The target is monooxygenase component MmoB/DmpM from Kyrpidia tusciae.

Target sequence: MNLKLDSGVLNGCGITMNDSEQARVIAEVMRTKPGVRVSEEPALINIDADRNLVFNMAELSEAMGSDFDVYQFQIEVTAYYGRMVVQDDQVILFANQEEAMKYYKG

Starting antibody Fv, numbered sequentially along its heavy (H:) and light (L:) chains, with target residues left unprefixed: VH: EVKLVESGGDLVKPGGSLKLSCAASGFTFSFYFMSWVRQTPDKRLEWVATILTSGRTTYYPDSVKGRFTISRDNAKNTLYLQIDSLKSEDTAIYFCARENLLEGMEYWGQGTSVTVSS VL: DIVMTQSPATLSVTPGDRVSLSCRASQTIRRKLHWYQQKSHESPRLLIKFASELESGIPSRFSGSGSGSDFTLSINSVEPEDVGVYYCQNYLSLPYTFGGGTKLEIK

This is the structural model for those sequences.
């Protein structure tokens, strides 16, 4: 895992993706979510949040117009930071264990 | 101190069944993929099953599909592999491994040995 | 299935030698390639992630390089404790597939 934090992101979670058609769709879906930040660099797309990021595969599949599962999701990701939890139909990143426990409790 | 301990390996006859277990400790079990990887006598490694965190989603290679069933009990921090219709080519050391999408198989157990012989 | 081919099958060396182990994928796997070390009577140990990221606790004499379909594991000065079998693994897509291994031994 290639962990990198910007000076403007104190603690959080995020992914870096190769700039691809699928990655652009993921980015556009996530850009509409409260608290989610999307930034673009040459050949890379970053998606970050302070507490958690939820990537719903059914929502992404609809946006792509085809089936998109967690293994296809991982193809697009080159690095991440935070704690990753994979469920059957979504991938969730949390800033830390405490945030993960809060999410599943409540 | 992540720990994975496999058990349940045995000497069995072709056509038989066996259930392997993997006891996990030192981490939040329900947050991770769990996989089974076997090592045959010629030392080759073969992935044979993965189960996602909820236990509802599972994956198998064609070589074992329909005969192998991976399952997990998150309340007991235990991973299982049910092996049915055992064949001689299933003879191997079976390892459980913790993984997530982007870290690979970071932690492996010590393995449990399955021998299929008449 | 993505076929992983490792060479050589066995590599006999003297301590202090620099060695390189080759792994080739039958199709591009980008940088989704992992290396494992397995010592005698032990389980495999994750050594290098994503072609070049050294796993925590692994000595800096190990390094990995490559992208696409051709990958190399290098040990810049072999130590006696490095004896074992080294496996590469396709981690791009299921089924996850492993190379046949390279056995590293001391002359």
């Amino acid at each position: 895992m290639n962990l990198k934090l910007d000076s403007g992101v104190l603690n959080g979670c995020g992914i870096t993706m190769n700039d691809s058609e699928q990655a652009r769709v993921i980015a556009e879906v996530m850009r509409t979510k409260p608290g989610v930040r999307v930034s673009e660099e040459p050949a890379l797309i970053n998606i970050d949040a302070d507490r958690n990021l939820v990537f719903n595969m059914a929502e992404l599949s609809e946006a792509m117009g085809s089936d998109f599962d967690v293994y296809q999701f991982q193809i697009e990701v080159t690095a991440y930071y935070g704690r990753m939890v994979v469920q059957d139909d979504q991938v969730i990143l949390f800033a830390n264990q405490e945030e993960a426990m809060k999410y599943y409790k409540g | 101190e992540v720990k994975l301990v496999e058990s349940g390996g045995d000497l069995v006859k072709p056509g038989g069944s066996l259930k392997l277990s993997c006891a996990a400790s030192g981490f939040t079990f329900s947050f991770y993929f769990m996989s089974w990887v076997r090592q045959t006598p010629d030392k080759r490694l073969e992935w044979v099953a993965t189960i996602l965190t909820s236990g509802r989603t599972t994956y198998y290679p064609d070589s074992v599909k329909g005969r192998f069933t991976i399952s997990r009990d998150n309340a007991k921090n235990t991973l299982y592999l049910q092996i049915d219709s055992l064949k001689s080519e299933d003879t191997a050391i079976y390892f459980c491994a913790r993984e997530n999408l982007l870290e690979g198989m970071e932690y492996w157990g010590q393995g449990t040995s399955v021998t299929v012989s008449s | 299935d993505i076929v992983m081919t490792q060479s050589p099958a066995t590599l006999s060396v003297t301590p202090g030698d620099r060695v390189s182990l080759s792994c080739r994928a039958s199709q591009t796997i980008r940088r989704k390639l992992h290396w494992y070390q397995q010592k005698s009577h032990e389980s495999p140990r994750l050594l290098i992630k994503f072609a070049s990221e050294l796993e925590s606790g692994i000595p800096s004499r190990f390094s990995g390089s490559g992208s696409g379909s051709d990958f190399t594991l290098s040990i810049n000065s072999v130590e006696p404790e490095d004896v074992g079998v080294y496996y590469c693994q396709n981690y791009l897509s299921l089924p996850y597939t492993f190379g046949g291994g390279t056995k590293l031994e001391i002359k």

All structures and binding effects described here come from computation rather than measurement.

## Mutant 1: H:Tyr32

The first mutant has phenylalanine in place of H:Tyr32, a CDR-H1 residue with no stable target contact. Predicted affinity is essentially unchanged, and the starting design remains the parent. Phenylalanine makes no lasting contact either, so the hydroxyl seems to matter little here.

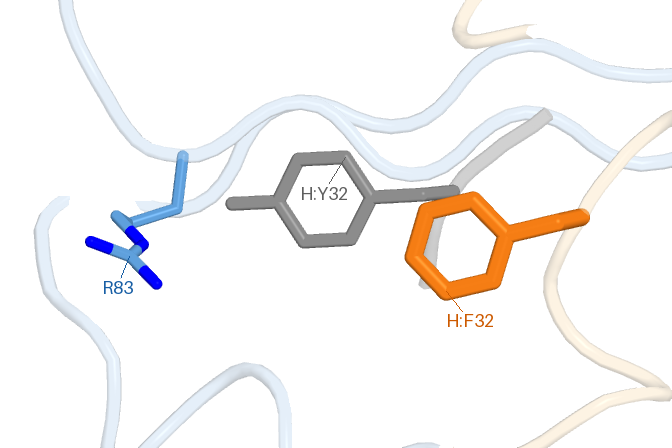
Phenylalanine (orange) in place of H:Tyr32 (gray), with target residue Arg83 (blue). The close-ups each come from a single predicted structure, whose polar contacts are dashed; the text follows the consensus of the predictions, so the two can differ.

## Mutant 2: L:Lys32

In CDR-L1, tryptophan goes in place of L:Lys32, which hydrogen-bonds to the backbone of Gln74 and Val77 and rests against Ile75. The mutant is expected to be a weaker binder and is dropped. Tryptophan packs against Gln74 and Val77 but makes neither hydrogen bond. Backbone carbonyls at the end of a helix probably favor lysine's charged donor over a bulky ring.

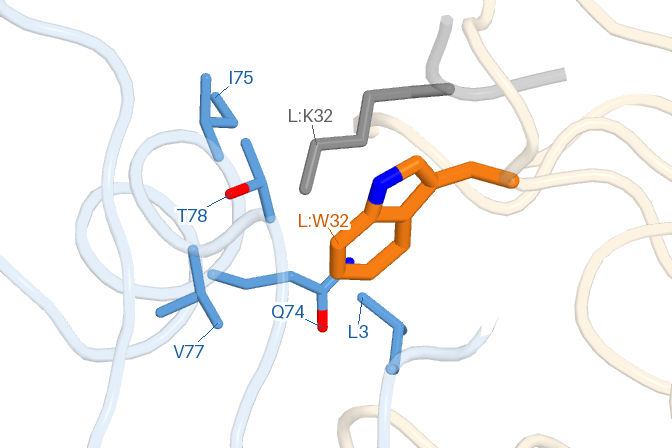
Tryptophan in place of L:Lys32, near Gln74, Ile75, Val77 and Thr78.

## Mutant 3: L:Tyr96

Next comes phenylalanine in place of L:Tyr96, a CDR-L3 residue lying against Tyr71. Predicted affinity increases, and this mutant becomes the parent. The ring still meets Tyr71, while the backbone of H:Leu102 gains a hydrogen bond to Gln74. Removing the hydroxyl may spare the cost of burying a polar group and let the neighboring loop settle.

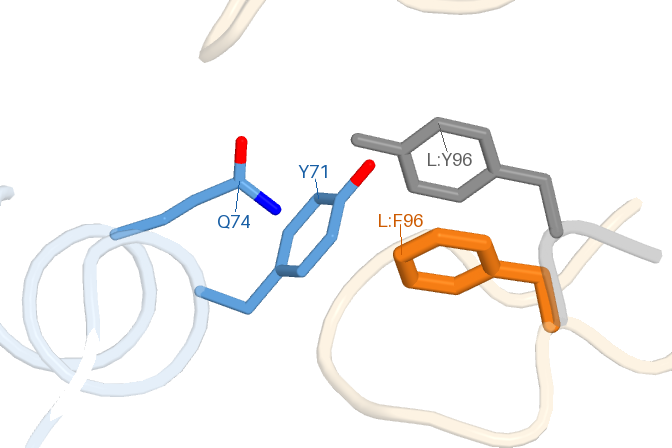
Phenylalanine in place of L:Tyr96, with Tyr71 and Gln74.

## Mutant 4: L:Tyr91

This mutant carries leucine in place of L:Tyr91, whose backbone hydrogen-bonds to Gln74. It comes out behind in the prediction, so tyrosine stays. The backbone bond survives, but adjacent L:Leu92 loses contact with Ile75. The aromatic ring may help by supporting the shape of CDR-L3.

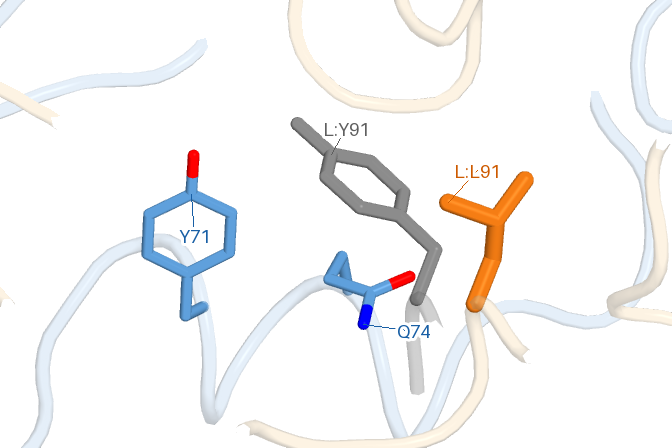
Leucine in place of L:Tyr91, with Tyr71 and Gln74.

## Mutant 5: H:Leu101

In CDR-H3, valine is tried in place of H:Leu101, which nestles against Val70, Tyr71, Gln74 and Val86. Predicted affinity is lower, and the parent is retained. Valine no longer reaches Val70. Hydrogen bonds from H:Thr57 to Asp88 and H:Leu102 to Gln74 disappear, although the light chain gains bonds to Gln74. The shorter side chain probably fills this space less well.

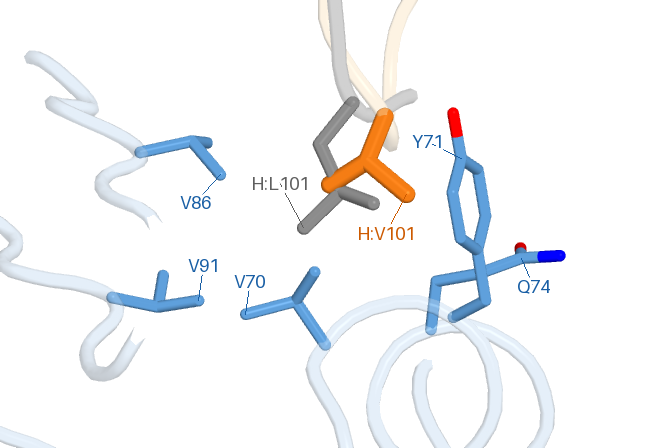
Valine in place of H:Leu101, among Val70, Tyr71, Gln74 and Val86.

## Mutant 6: H:Leu52

The substitution here is arginine in place of H:Leu52, a CDR-H2 residue touching Asp88. Predicted affinity decreases sharply, and the mutant is discarded. Arginine forms salt bridges with Asp69 and Asp89 and bonds to the Asp88 backbone. However, H:Thr57 and H:Tyr59 lose their hydrogen bonds to Asp88 and Asp69, and H:Thr50 leaves Tyr71. The charge suits this acidic patch, but the broad guanidinium group may displace its neighbors.

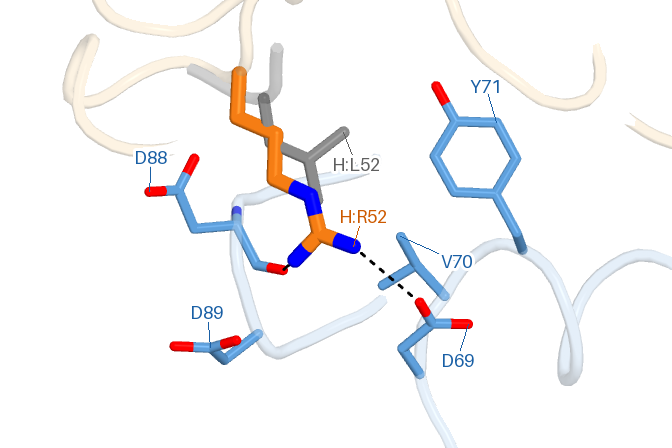
Arginine in place of H:Leu52, with Asp69, Tyr71, Asp88 and Asp89.

## Mutant 7: H:Leu101

Histidine now goes in place of H:Leu101, the leucine contacting Val70, Tyr71, Gln74 and Val86. The substitution is expected to enhance affinity and is carried forward. The antibody shifts on the target, and histidine packs against Val85, Val86 and Tyr104 while hydrogen-bonding to the Val86 backbone. H:Tyr32 and H:Thr53 gain bonds to the backbone of Tyr104 and Asp88, respectively, as bonds from H:Thr57, H:Glu99 and H:Leu102 are lost. A ring that both packs and hydrogen-bonds plausibly suits this strand, though the whole rearrangement may contribute.

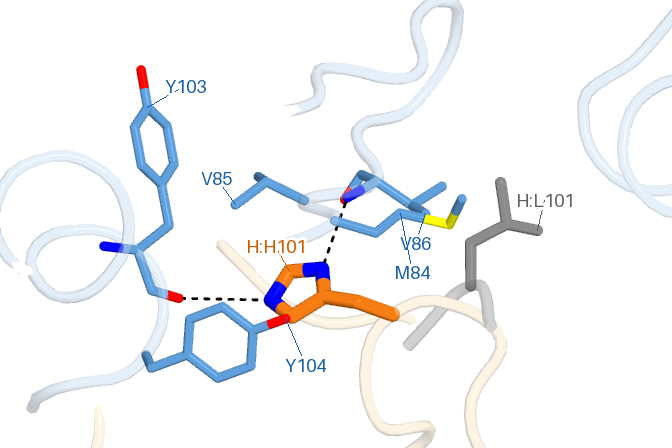
Histidine in place of H:Leu101, with Val85, Val86 and Tyr104 and the old binder laid onto the new pose.

## Mutant 8: L:Arg31

Asparagine is introduced in place of L:Arg31, which has no persistent target contact. The mutant is level with the parent in the prediction and is not adopted. Asparagine also stays clear of the target, and neighboring L:Lys32 loses its bond to the Gln74 backbone at no evident cost.

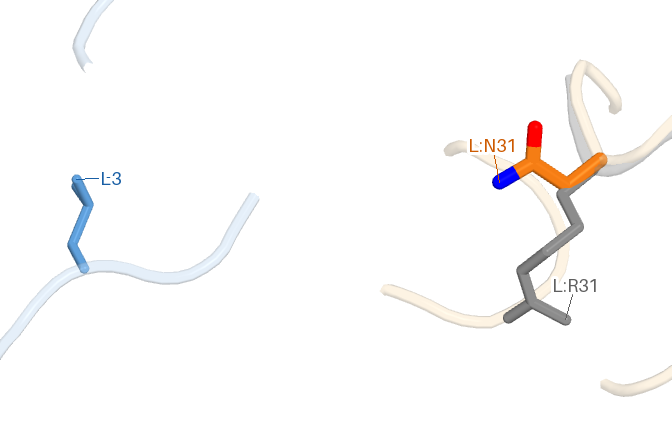
Asparagine in place of L:Arg31, with target residue Leu3.

## Mutant 9: L:Leu94

In CDR-L3, valine stands in place of L:Leu94, which leans on Tyr71. This mutant is expected to be a much weaker binder, and leucine is kept. Valine still touches Tyr71, H:Glu99 gains contacts with that residue, and H:Tyr32 loses its bond to Tyr104. Leucine's longer reach may fit the ring better, but the contacts do not explain so large a drop.

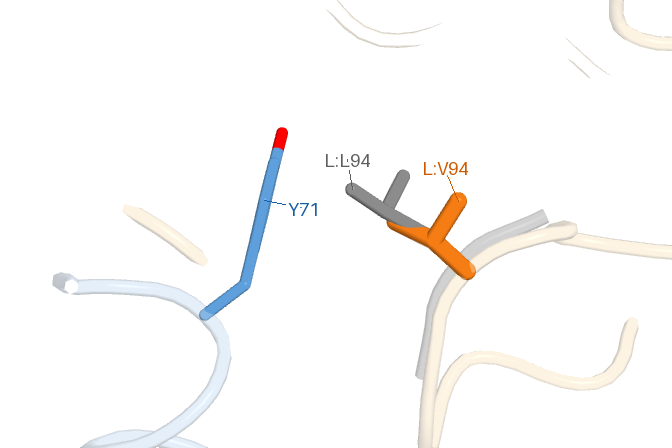
Valine in place of L:Leu94, beside Tyr71.

## Mutant 10: H:Thr53

This mutant has glutamine in place of H:Thr53, which hydrogen-bonds with Asp88 through both backbone and side chain. Predicted affinity holds about steady, so the parent stands. Glutamine keeps bonds to Asp88, adds one to the Val86 backbone and touches Gln87, while H:Leu102 loses Met84. The cost of ordering a longer side chain may offset the added contacts.

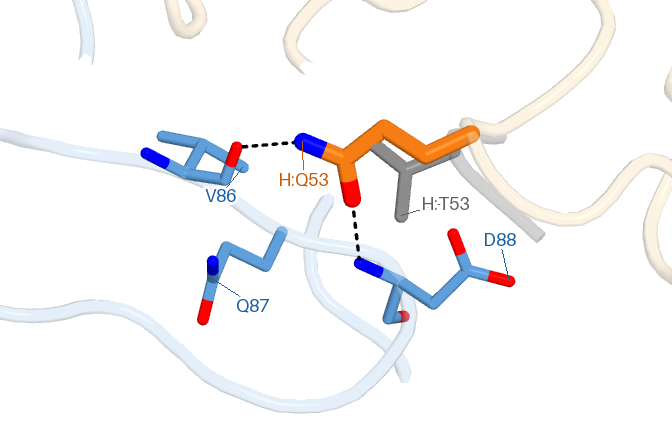
Glutamine in place of H:Thr53, alongside Val86, Gln87 and Asp88.

## Mutant 11: H:Leu52

Lysine is tested in place of H:Leu52, still resting on Asp88. Predicted affinity is higher, making this mutant the new parent. Lysine forms a salt bridge with Asp69, packs on Asp88 and bonds to its backbone. H:Thr53 gives up its own bond to that backbone, but H:Tyr59 keeps its hydrogen bond to Asp69. The slimmer lysine may supply charge with less disruption than arginine, although arginine was tested before H:His101 shifted the pose.

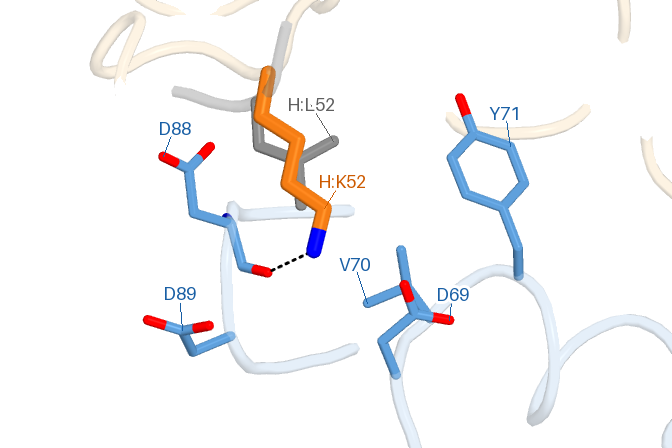
Lysine in place of H:Leu52, with Asp69, Tyr71, Asp88 and Asp89.

## Mutant 12: L:Arg31

The current parent receives asparagine in place of L:Arg31, which still lacks a steady partner on the target. No appreciable change in affinity is predicted, and arginine remains. Asparagine makes no stable contact, and H:Tyr32 loses its packing on Tyr104. Position L:31 appears to lie outside the working interface.

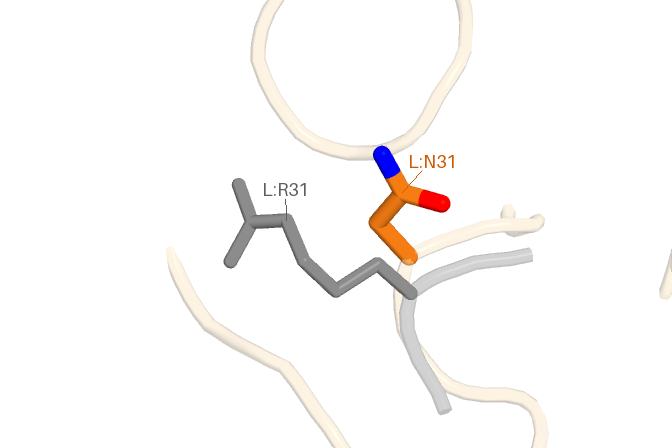
Asparagine in place of L:Arg31, with no target residue close enough to show.

## Mutant 13: H:Leu102

In CDR-H3, glutamine goes in place of H:Leu102, which now contacts Val70, Tyr71, Gln74 and Val86. The substitution is expected to reduce affinity and is set aside. Glutamine bonds to the Val70 backbone and packs against Gln74, Met84 and Val86, but no longer against Val70 or Tyr71. One hydrogen bond probably cannot repay placing an amide in this largely nonpolar site.

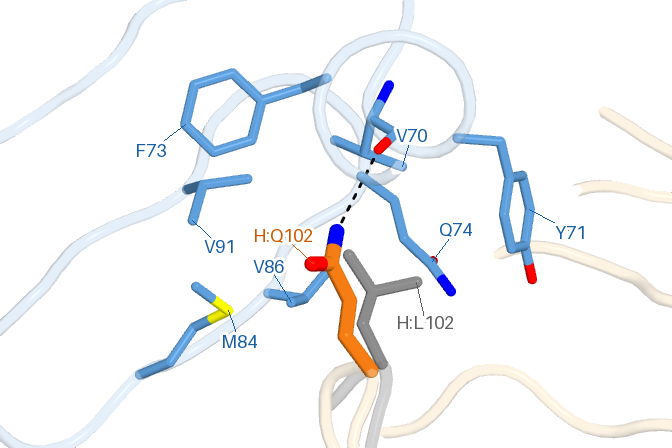
Glutamine in place of H:Leu102, among Val70, Tyr71, Gln74, Met84 and Val86.

## Mutant 14: H:Tyr59

Here glutamine is put in place of H:Tyr59, a CDR-H2 residue that hydrogen-bonds to Asp69 and lies against Tyr71. Predicted affinity decreases, leaving the parent unchanged. Glutamine only grazes those two residues. Tyrosine likely serves both at once, its rigid ring meeting Tyr71 while holding the hydroxyl out to Asp69.

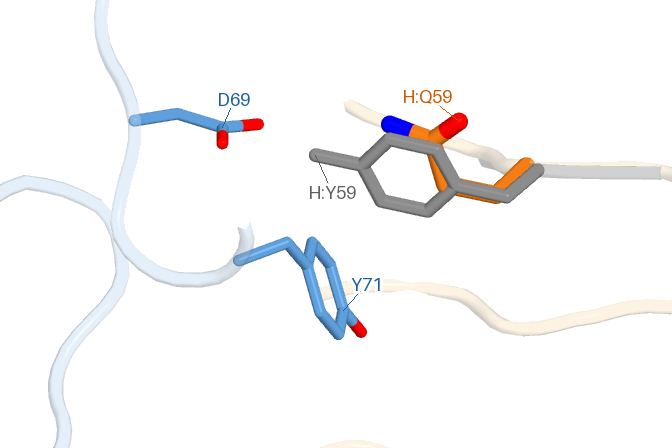
Glutamine in place of H:Tyr59, with Asp69 and Tyr71.

## Mutant 15: H:Tyr32

Phenylalanine is tried again in place of H:Tyr32, which now packs on Tyr104 and bonds to its backbone. Mutant and parent are about even in the prediction, and tyrosine is retained. The ring contact persists without the hydrogen bond, and the H:Phe31 backbone gains a bond to Gln87. The hydroxyl thus seems dispensable even when it has a partner.

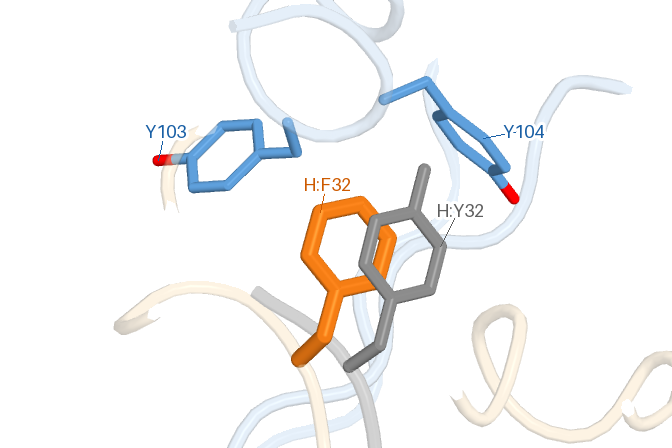
Phenylalanine in place of H:Tyr32, with Tyr103 and Tyr104.

## Mutant 16: L:Leu94

Valine in place of L:Leu94, the leucine against Tyr71, is now examined alongside H:Lys52. The mutant comes out behind in the prediction and is not kept. Valine maintains the Tyr71 contact, but H:Tyr32 lets go of Tyr104 and H:Leu102 of Val70. The result in both parents suggests that leucine helps seat the antibody as a whole.

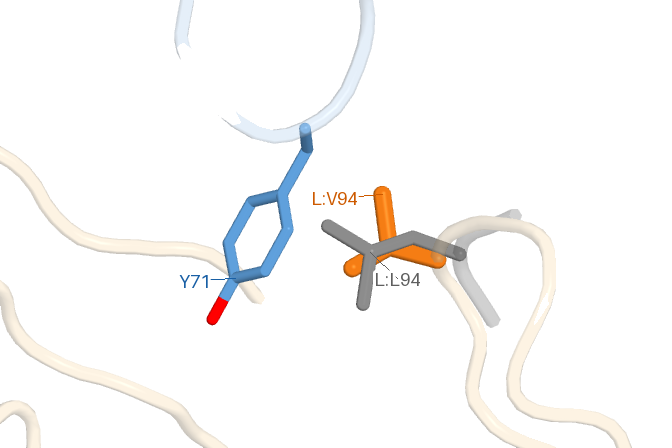
Valine in place of L:Leu94, next to Tyr71.

## Mutant 17: H:Phe31

In CDR-H1, isoleucine goes in place of H:Phe31, which spreads across Tyr103, Tyr104, Lys105 and Gly106. Predicted affinity is lower, so phenylalanine stays. Isoleucine reaches only Tyr103, and H:Tyr32 loses its packing on Tyr104. A broad, flat ring apparently covers the target's C-terminus better than a branched chain.

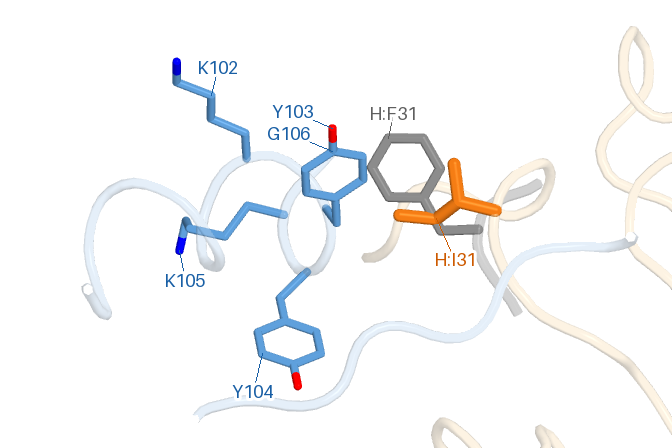
Isoleucine in place of H:Phe31, with Tyr103, Tyr104, Lys105 and Gly106.

## The resulting design

The best design is mutant 11, which combines L:Phe96, H:His101 and H:Lys52. Its interface is modelled with confidence, and it is expected to be a much stronger binder than the starting antibody.

Final sequence: VH: EVKLVESGGDLVKPGGSLKLSCAASGFTFSFYFMSWVRQTPDKRLEWVATIKTSGRTTYYPDSVKGRFTISRDNAKNTLYLQIDSLKSEDTAIYFCARENHLEGMEYWGQGTSVTVSS VL: DIVMTQSPATLSVTPGDRVSLSCRASQTIRRKLHWYQQKSHESPRLLIKFASELESGIPSRFSGSGSGSDFTLSINSVEPEDVGVYYCQNYLSLPFTFGGGTKLEIK

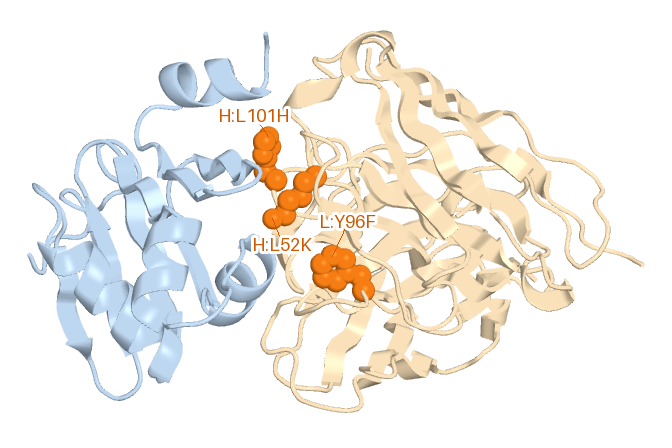
The final complex, with the target pale blue, the binder pale orange and the substituted side chains as orange spheres.

## What the target asks of a binder

Around Val70, Tyr71 and Val86, the predictions favor well-fitted nonpolar side chains: leucine at H:102 and L:94, and phenylalanine at L:96. Along the Val85–Val86 strand, they favor histidine at H:101, which combines packing with a bond to the target backbone. The acidic Asp69 and Asp88 are best met by lysine at H:52, with tyrosine at H:59 spanning Asp69 and Tyr71. The backbone of Gln74 and Val77 suits a lysine donor at L:32. Aromatic rings are preferred at H:31, over the target's C-terminus, and at L:91.

The predictions disfavor shortening L:94 or H:101 to valine, putting glutamine at H:59 or H:102, and introducing tryptophan at L:32 or, in the pose tested, arginine at H:52. Positions L:31, H:32 and H:53 tolerate the substitutions tried. New hydrogen bonds and salt bridges do not by themselves ensure higher predicted affinity, and must be weighed against the contacts they displace.